The target is a DUF1317 family protein from Budviciaceae.

Target sequence: MKSSHDKITVGLVTLPYSQISAGWITPDRRIIKNPIAAQNHAEKLNIQQSNKWEQYEKDFLMLVAGEMSIGKIAEKLERTPADIRNMGKRIGAKFR

Starting minibinder sequence: SEEIIKELIKILEEELPKDSEDSRGFIQVLEALAEILIKAIAKGNAEKIELIISLLDRMDKHTDREDLKIIIKVLKEIAEEAIKEVKQ

Backbone model:
Amino acid sequence: MKSSHDKITVGLVTLPYSQISAGWITPDRRIIKNPIAAQNHAEKLNIQQSNKWEQYEKDFLMLVAGEMSIGKIAEKLERTPADIRNMGKRIGAKFR
Amino acid sequence: SEEIIKELIKILEEELPKDSEDSRGFIQVLEALAEILIKAIAKGNAEKIELIISLLDRMDKHTDREDLKIIIKVLKEIAEEAIKEVKQ
Repeated sequence: MKSSHDKITVGLVTLPYSQISAGWITPDRRIIKNPIAAQNHAEKLNIQQSNKWEQYEKDFLMLVAGEMSIGKIAEKLERTPADIRNMGKRIGAKFR
Repeated sequence: SEEIIKELIKILEEELPKDSEDSRGFIQVLEALAEILIKAIAKGNAEKIELIISLLDRMDKHTDREDLKIIIKVLKEIAEEAIKEVKQ
């Protein structure tokens, strides 16, 4: 936890501090004034950004869905089987 | 050409895995594509070979690692040559 007025950095995420707004600016331009809440938000954003699906991952999933098990796909992409099922639904992949 | 792909798979499995955890999924996908490419060439499946080439192009743009770009380039060259053989 930063003590005051400093940006918050967690992994891939940086929340800059605004002296005018007296708080940390989120990527969707909201202000969080509580430093504990700002740290928790940065941690959640870092998890989301680390789990972001790149286009090549989606393309791979579409290529292999009909011939590779969901468990094996999850292993290759280092994601959970639930994540594989959810993305498959979103892009129209047909699993075996 | 299958022998060259198998050597690239060995490099991906053994010589690259310690660089970064952020790269591990990328490398595992590239390895899997190489394995799928071997099978697609053996079956003469031009459509799948073309899909693999497209995916390799996207992966090349995704990485700044020169060692991975070289492997992608070699896989692409083998796949492109195989398409010429299939269409013959």

Every structure and every effect on binding described here comes from computation, not from experiment.

## Variant 1

Problem: Label the binder's Q28W, A32E variant as a gain, a loss or neutral for binding.

Solution: A predicted loss. E32 adds a salt bridge to target K76, but W28 gives up the glutamine's hydrogen bonds to target E78 and the K76 backbone. Binder R24 also stops packing against target E78. These losses may outweigh the new charge pair, and the starting design remains the parent sequence.

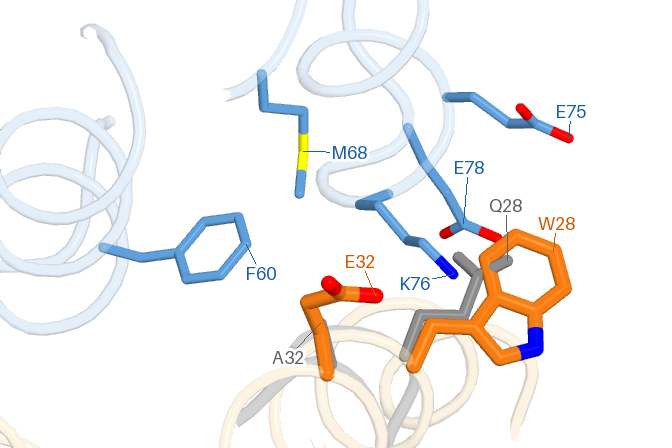
Q28W and A32E near target F60, K76 and E78, with old side chains gray, new ones orange and target residues blue. Here and below, any dashes link polar atoms that lie close in one sampled model; the text goes by what most predictions agree on, which may be fewer bonds.

## Variant 2

Problem: Would you expect F26M with V29L to help the binder engage the target?

Solution: No, they are predicted to hinder it severely. In the parent's helix 2, F26 and V29 both rest against target Y56, and V29 also meets target F60. The variant has no reliable modelled pose, so a poorer fit against these rings is only a guess.

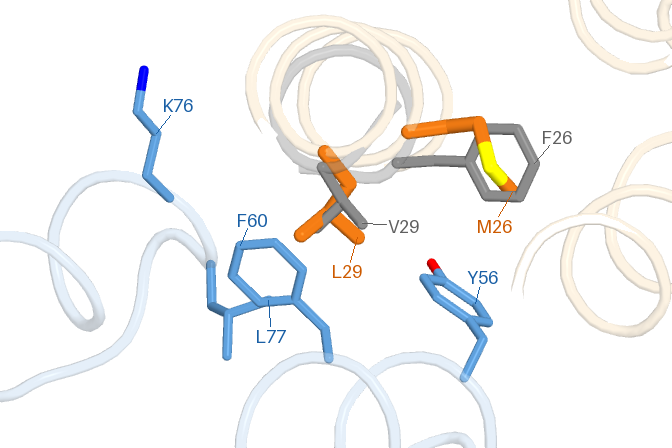
F26M and V29L with target Y56 and F60.

## Variant 3

Problem: Predict the effect of L55N and H62R on complex formation.

Solution: It is predicted to be about unchanged. In helix 3, L55 packs against target Y56, D59 and F60, whereas N55 keeps the D59 contact and hydrogen-bonds to the backbone of the other two. R62 stays against target Y56 and forms a salt bridge with target E54. Polar bonds may offset the lost packing, and neither mutation is kept.

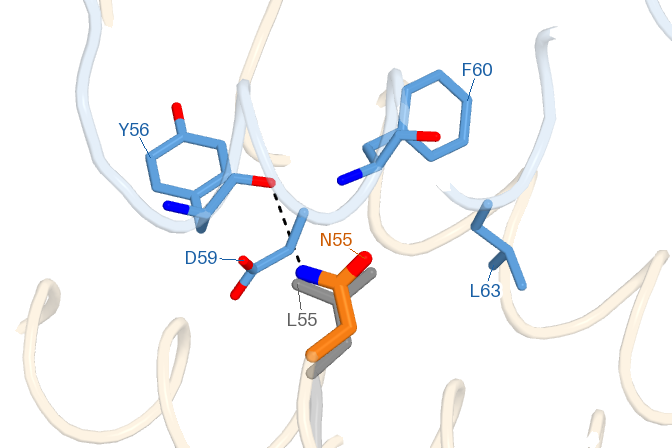
L55N among target Y56, D59, F60 and L63.

## Variant 4

Problem: If R24L, F26S and V29L went into the binder, would the complex be more or less stable?

Solution: Far less stable, by prediction, with no dependable pose. Leucine cannot reproduce R24's salt bridge to target E78, and serine lacks the ring that meets target Y56. V29L recurs from variant 2, which makes it suspect without isolating it.

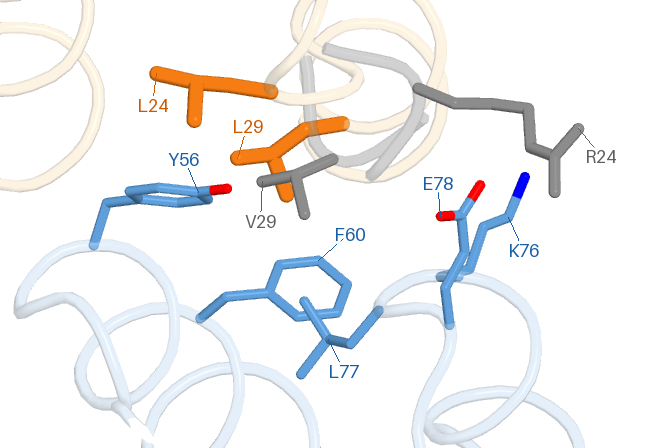
R24L and V29L with target Y56, F60 and E78.

## Variant 5

Problem: Is the E21I, I36Y, I52E variant a gain, a loss or neutral for binding?

Solution: A large predicted loss. The original residues only graze target E78, V64 and L63, respectively, and the variant cannot be placed with confidence, so contacts explain little. A charge beside nonpolar target L63 may be costly.

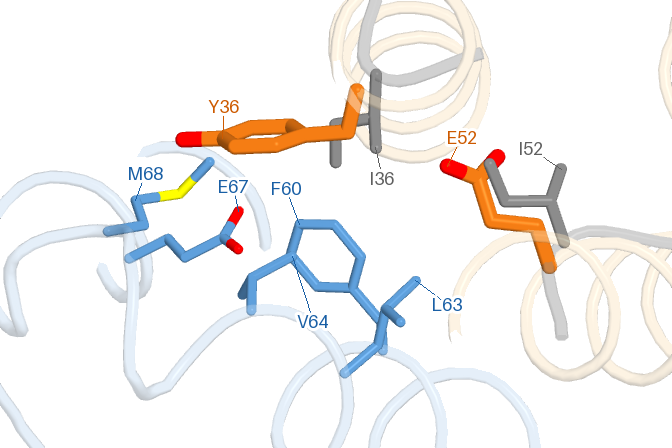
I36Y and I52E near target L63, V64 and E67.

## Variant 6

Problem: Should L33A, E47D and L51R help the binder engage the target?

Solution: Yes, they are predicted to help. R51 preserves the leucine's packing against target L63 and adds a hydrogen bond to the backbone of target M62, as suits a long side chain with a polar tip. Binder I52 now settles against target L63 too. A33 loses the contact with target F60, and position 47 has no steady partner before or after. The new bond is a plausible cause, though not an isolated one. All three mutations enter the parent sequence.

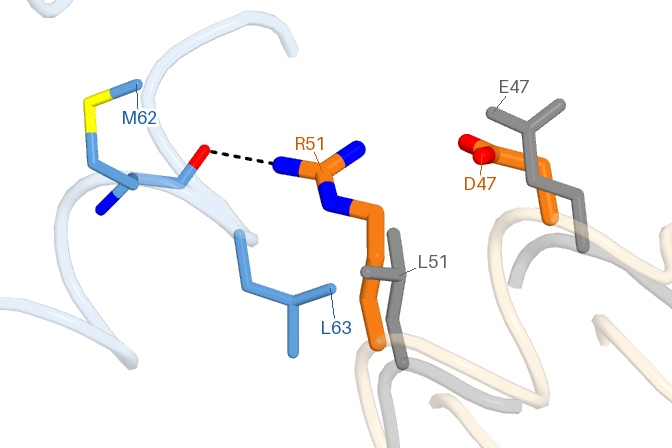
L51R and E47D with target M62 and L63.

## Variant 7

Problem: Predict how I53V, L55V and H62Q affect complex formation.

Solution: It is predicted to be strongly disfavoured. The shorter V55 touches target D59 and L63 but no longer reaches Y56 or F60. Q62 gains a hydrogen bond to the backbone of target Y56 while losing target E54. Position 53 makes no lasting contact, so reduced packing against the aromatic rings is a likelier explanation.

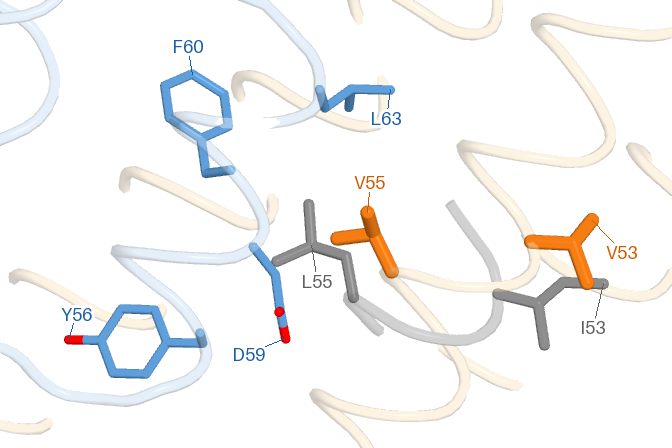
L55V and I53V with target Y56, D59, F60 and L63.

## Variant 8

Problem: With R51L and I52M in the binder, would the complex be more or less stable?

Solution: It is computed to be much less stable. Both positions still lie against target L63, but leucine cannot make the arginine's hydrogen bond to the target M62 backbone. This supports a role for that bond, although I52M may contribute.

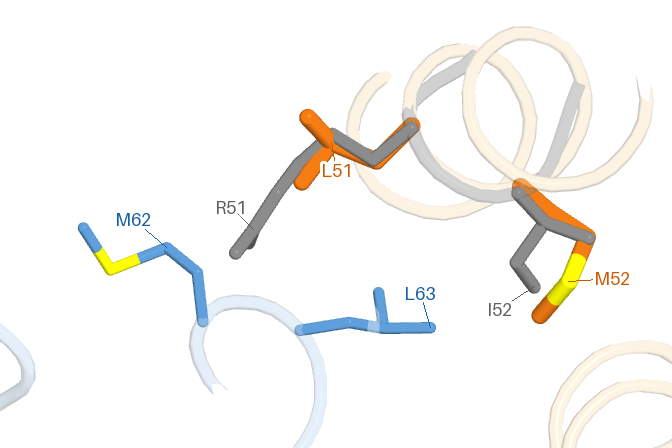
R51L and I52M beside target M62 and L63.

## Variant 9

Problem: Label the V29F, L55M, H62I variant as a gain, a loss or neutral.

Solution: A large loss in predicted binding. All three parent residues touch target Y56, and V29 and L55 also share target F60. Phenylalanine may crowd this patch, but there is no trustworthy pose to confirm it.

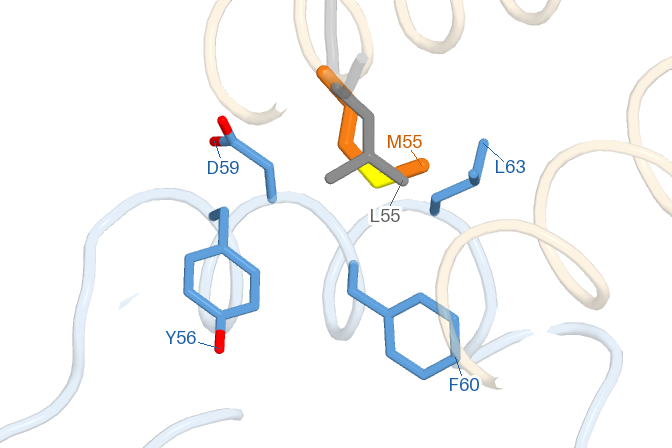
L55M with target Y56, D59 and F60.

## Variant 10

Problem: Would you expect R24H, R51V and L55M to improve engagement?

Solution: No, modelled engagement is far weaker. H24 makes a hydrogen bond to target E78 in place of a salt bridge. V51 loses the bond to target M62 and scarcely reaches target L63, while M55 and binder R58 both lose target Y56. Any of these changes could matter.

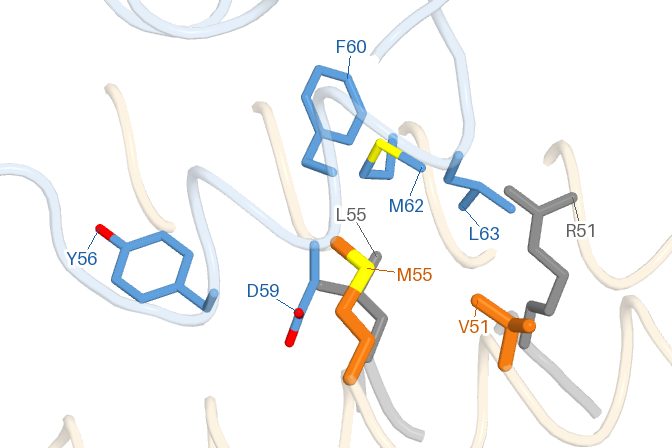
L55M and R51V with target Y56, F60, M62 and L63.

## Variant 11

Problem: Predict the outcome of L55V with H62Q for complex formation.

Solution: The prediction is strongly unfavourable. V55 again loses target Y56 and F60, and Q62 trades target E54 for Q55 and a backbone bond to Y56. The binder shifts, and its R51 comes away from target L63. The loss in variant 7 therefore does not require I53V, though the remaining pair is not separated.

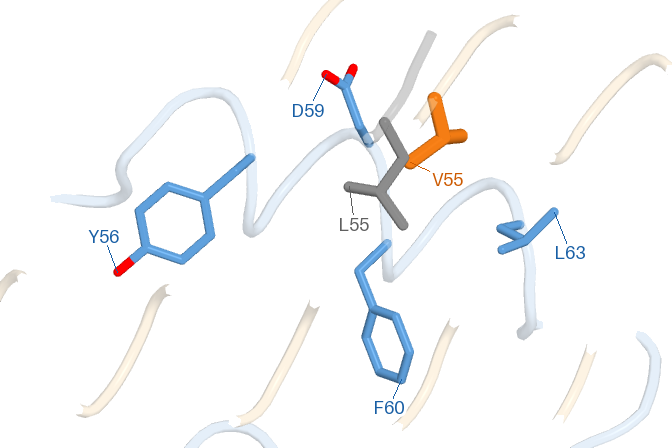
L55V facing target Y56, D59, F60 and L63.

## Variant 12

Problem: If F26Y, A32R and I36Y went into the binder, would the complex be more or less stable?

Solution: Much less stable, according to the prediction, and no convincing pose emerges. In the parent sequence, A32 sits against target F60 and I36 brushes target L63 and V64. All three replacements are larger, so helix 2 may no longer fit closely.

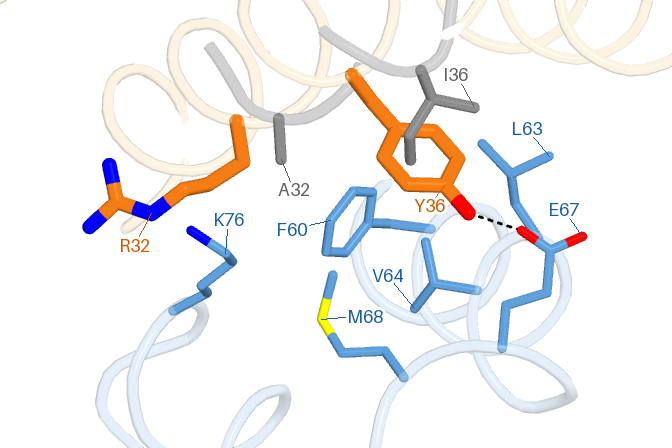
A32R and I36Y near target F60, L63, V64 and K76.

## Variant 13

Problem: Classify G25K, R58Y and M59F together as a gain, a loss or neutral for binding.

Solution: A large predicted loss. K25 gains a salt bridge to target E57 and a backbone bond to target L77, but lies near the like charge of target R79. Y58 forfeits the salt bridge to target D59. F59 stays against target Y56, while binder H62 loses both target E54 and Y56. The new contacts apparently fail to cover these costs.

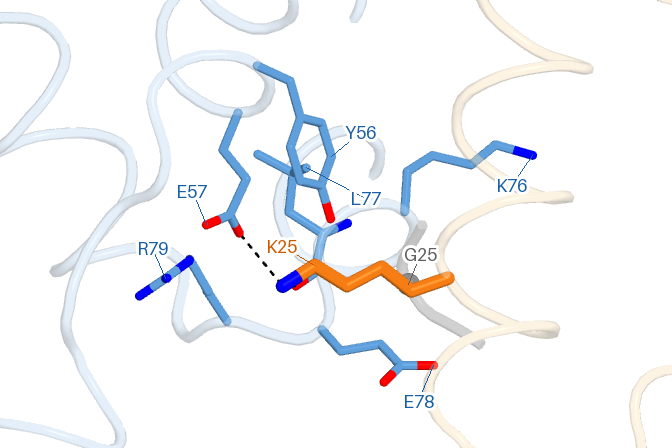
G25K among target E57, L77 and R79.

## Variant 14

Problem: Would V29I, I36M and R58K help the binder engage the target?

Solution: No, they are expected to hinder it. I29 adds target L77 to its contacts, and M36 packs against target L63 and V64. K58 keeps the salt bridge to target D59 but leaves target Y56, and binder L55 loses target D59. With packing both gained and lost, the contacts give no clear explanation.

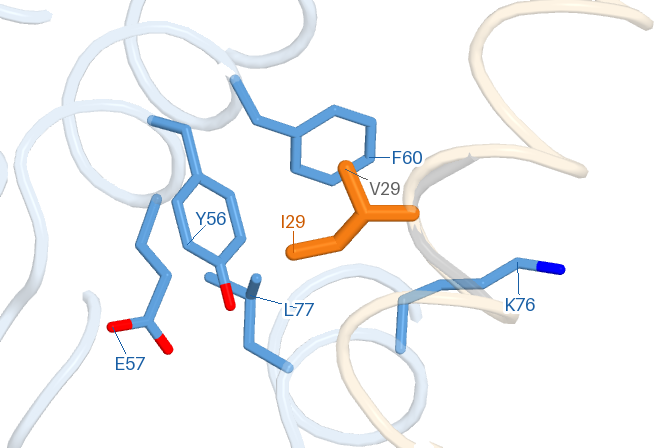
V29I with target Y56, F60 and L77.

## Variant 15

Problem: Predict what F26R and Q28W do to complex formation.

Solution: It is predicted to be disfavoured. R26 still meets target Y56, and W28 retains the contact with target K76 and the hydrogen bond to target E78. Binder L55 loses target D59. Arginine may be a poorer partner than phenylalanine for the tyrosine ring, but Q28W, shared with variant 1, could also be responsible.

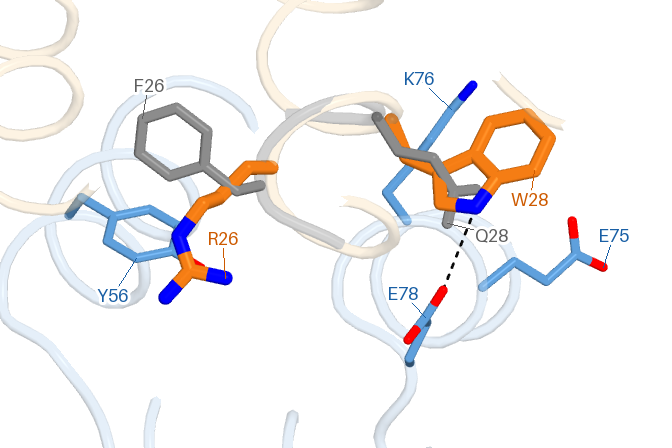
F26R and Q28W with target Y56, K76 and E78.

## Variant 16

Problem: If R24K and G25P went into the binder, would the complex be more or less stable?

Solution: It is predicted to be more stable. K24 keeps the salt bridge to target E78 and also packs against it. Where glycine only skims the surface, P25 rests on target L77 and E78, and binder A32 gains contact with target K76. Proline adds a compact, uncharged ring and may steady this early part of helix 2, although its effect is not separated from that of R24K. Both mutations are kept.

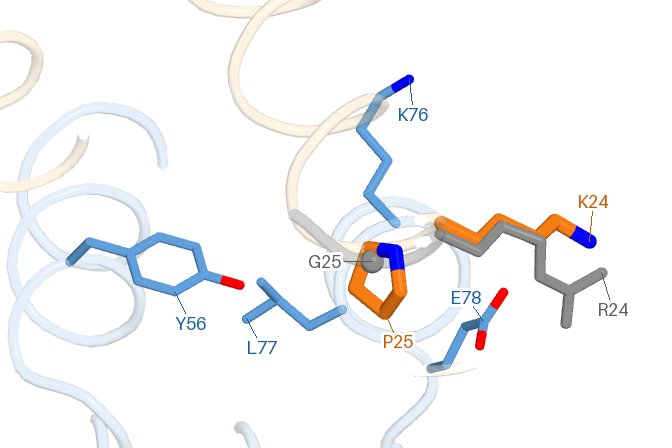
R24K and G25P beside target K76, L77 and E78.

## What the target wants

The best design is variant 16, carrying R24K, G25P, L33A, E47D and L51R. It is predicted to bind far better than the start, and its interface is modelled with confidence.

Final sequence: SEEIIKELIKILEEELPKDSEDSKPFIQVLEAAAEILIKAIAKGNADKIERIISLLDRMDKHTDREDLKIIIKVLKEIAEEAIKEVKQ

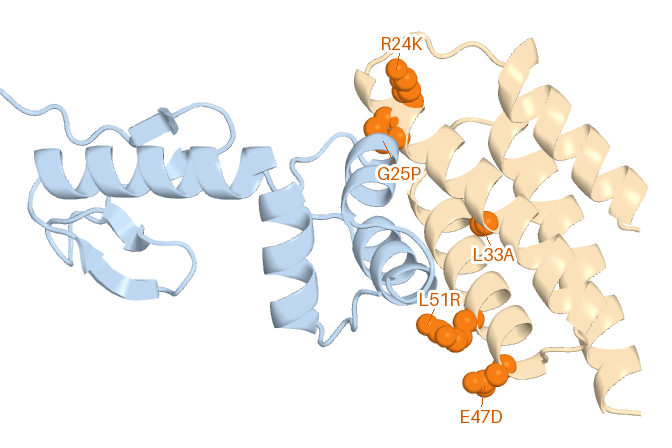
The final complex, with the target pale blue, the binder pale orange and side chains that differ from the start as orange spheres.

The predictions favour a closely fitted, mostly nonpolar centre. Binder F26, V29, L55, M59 and H62 gather around target Y56, while V29, A32 and L55 cover target F60, and I52 meets target L63. Asparagine at binder position 55, bonding to the target backbone, is tolerated alongside H62R.

Around this centre, they favour positive side chains at binder positions 24, 48 and 58, paired with target E78, E67 and D59. Binder Q28 and R51 supply hydrogen bonds to the backbone of target K76 and M62, respectively, and a compact P25 suits target L77 and E78.

They disfavour combinations that enlarge binder positions 28, 29, 32 or 36, replace F26, shorten L55 to valine, or remove the polar tip of R51 or the charge at 58. Because every variant combines mutations, these warnings apply most firmly to the combinations tried.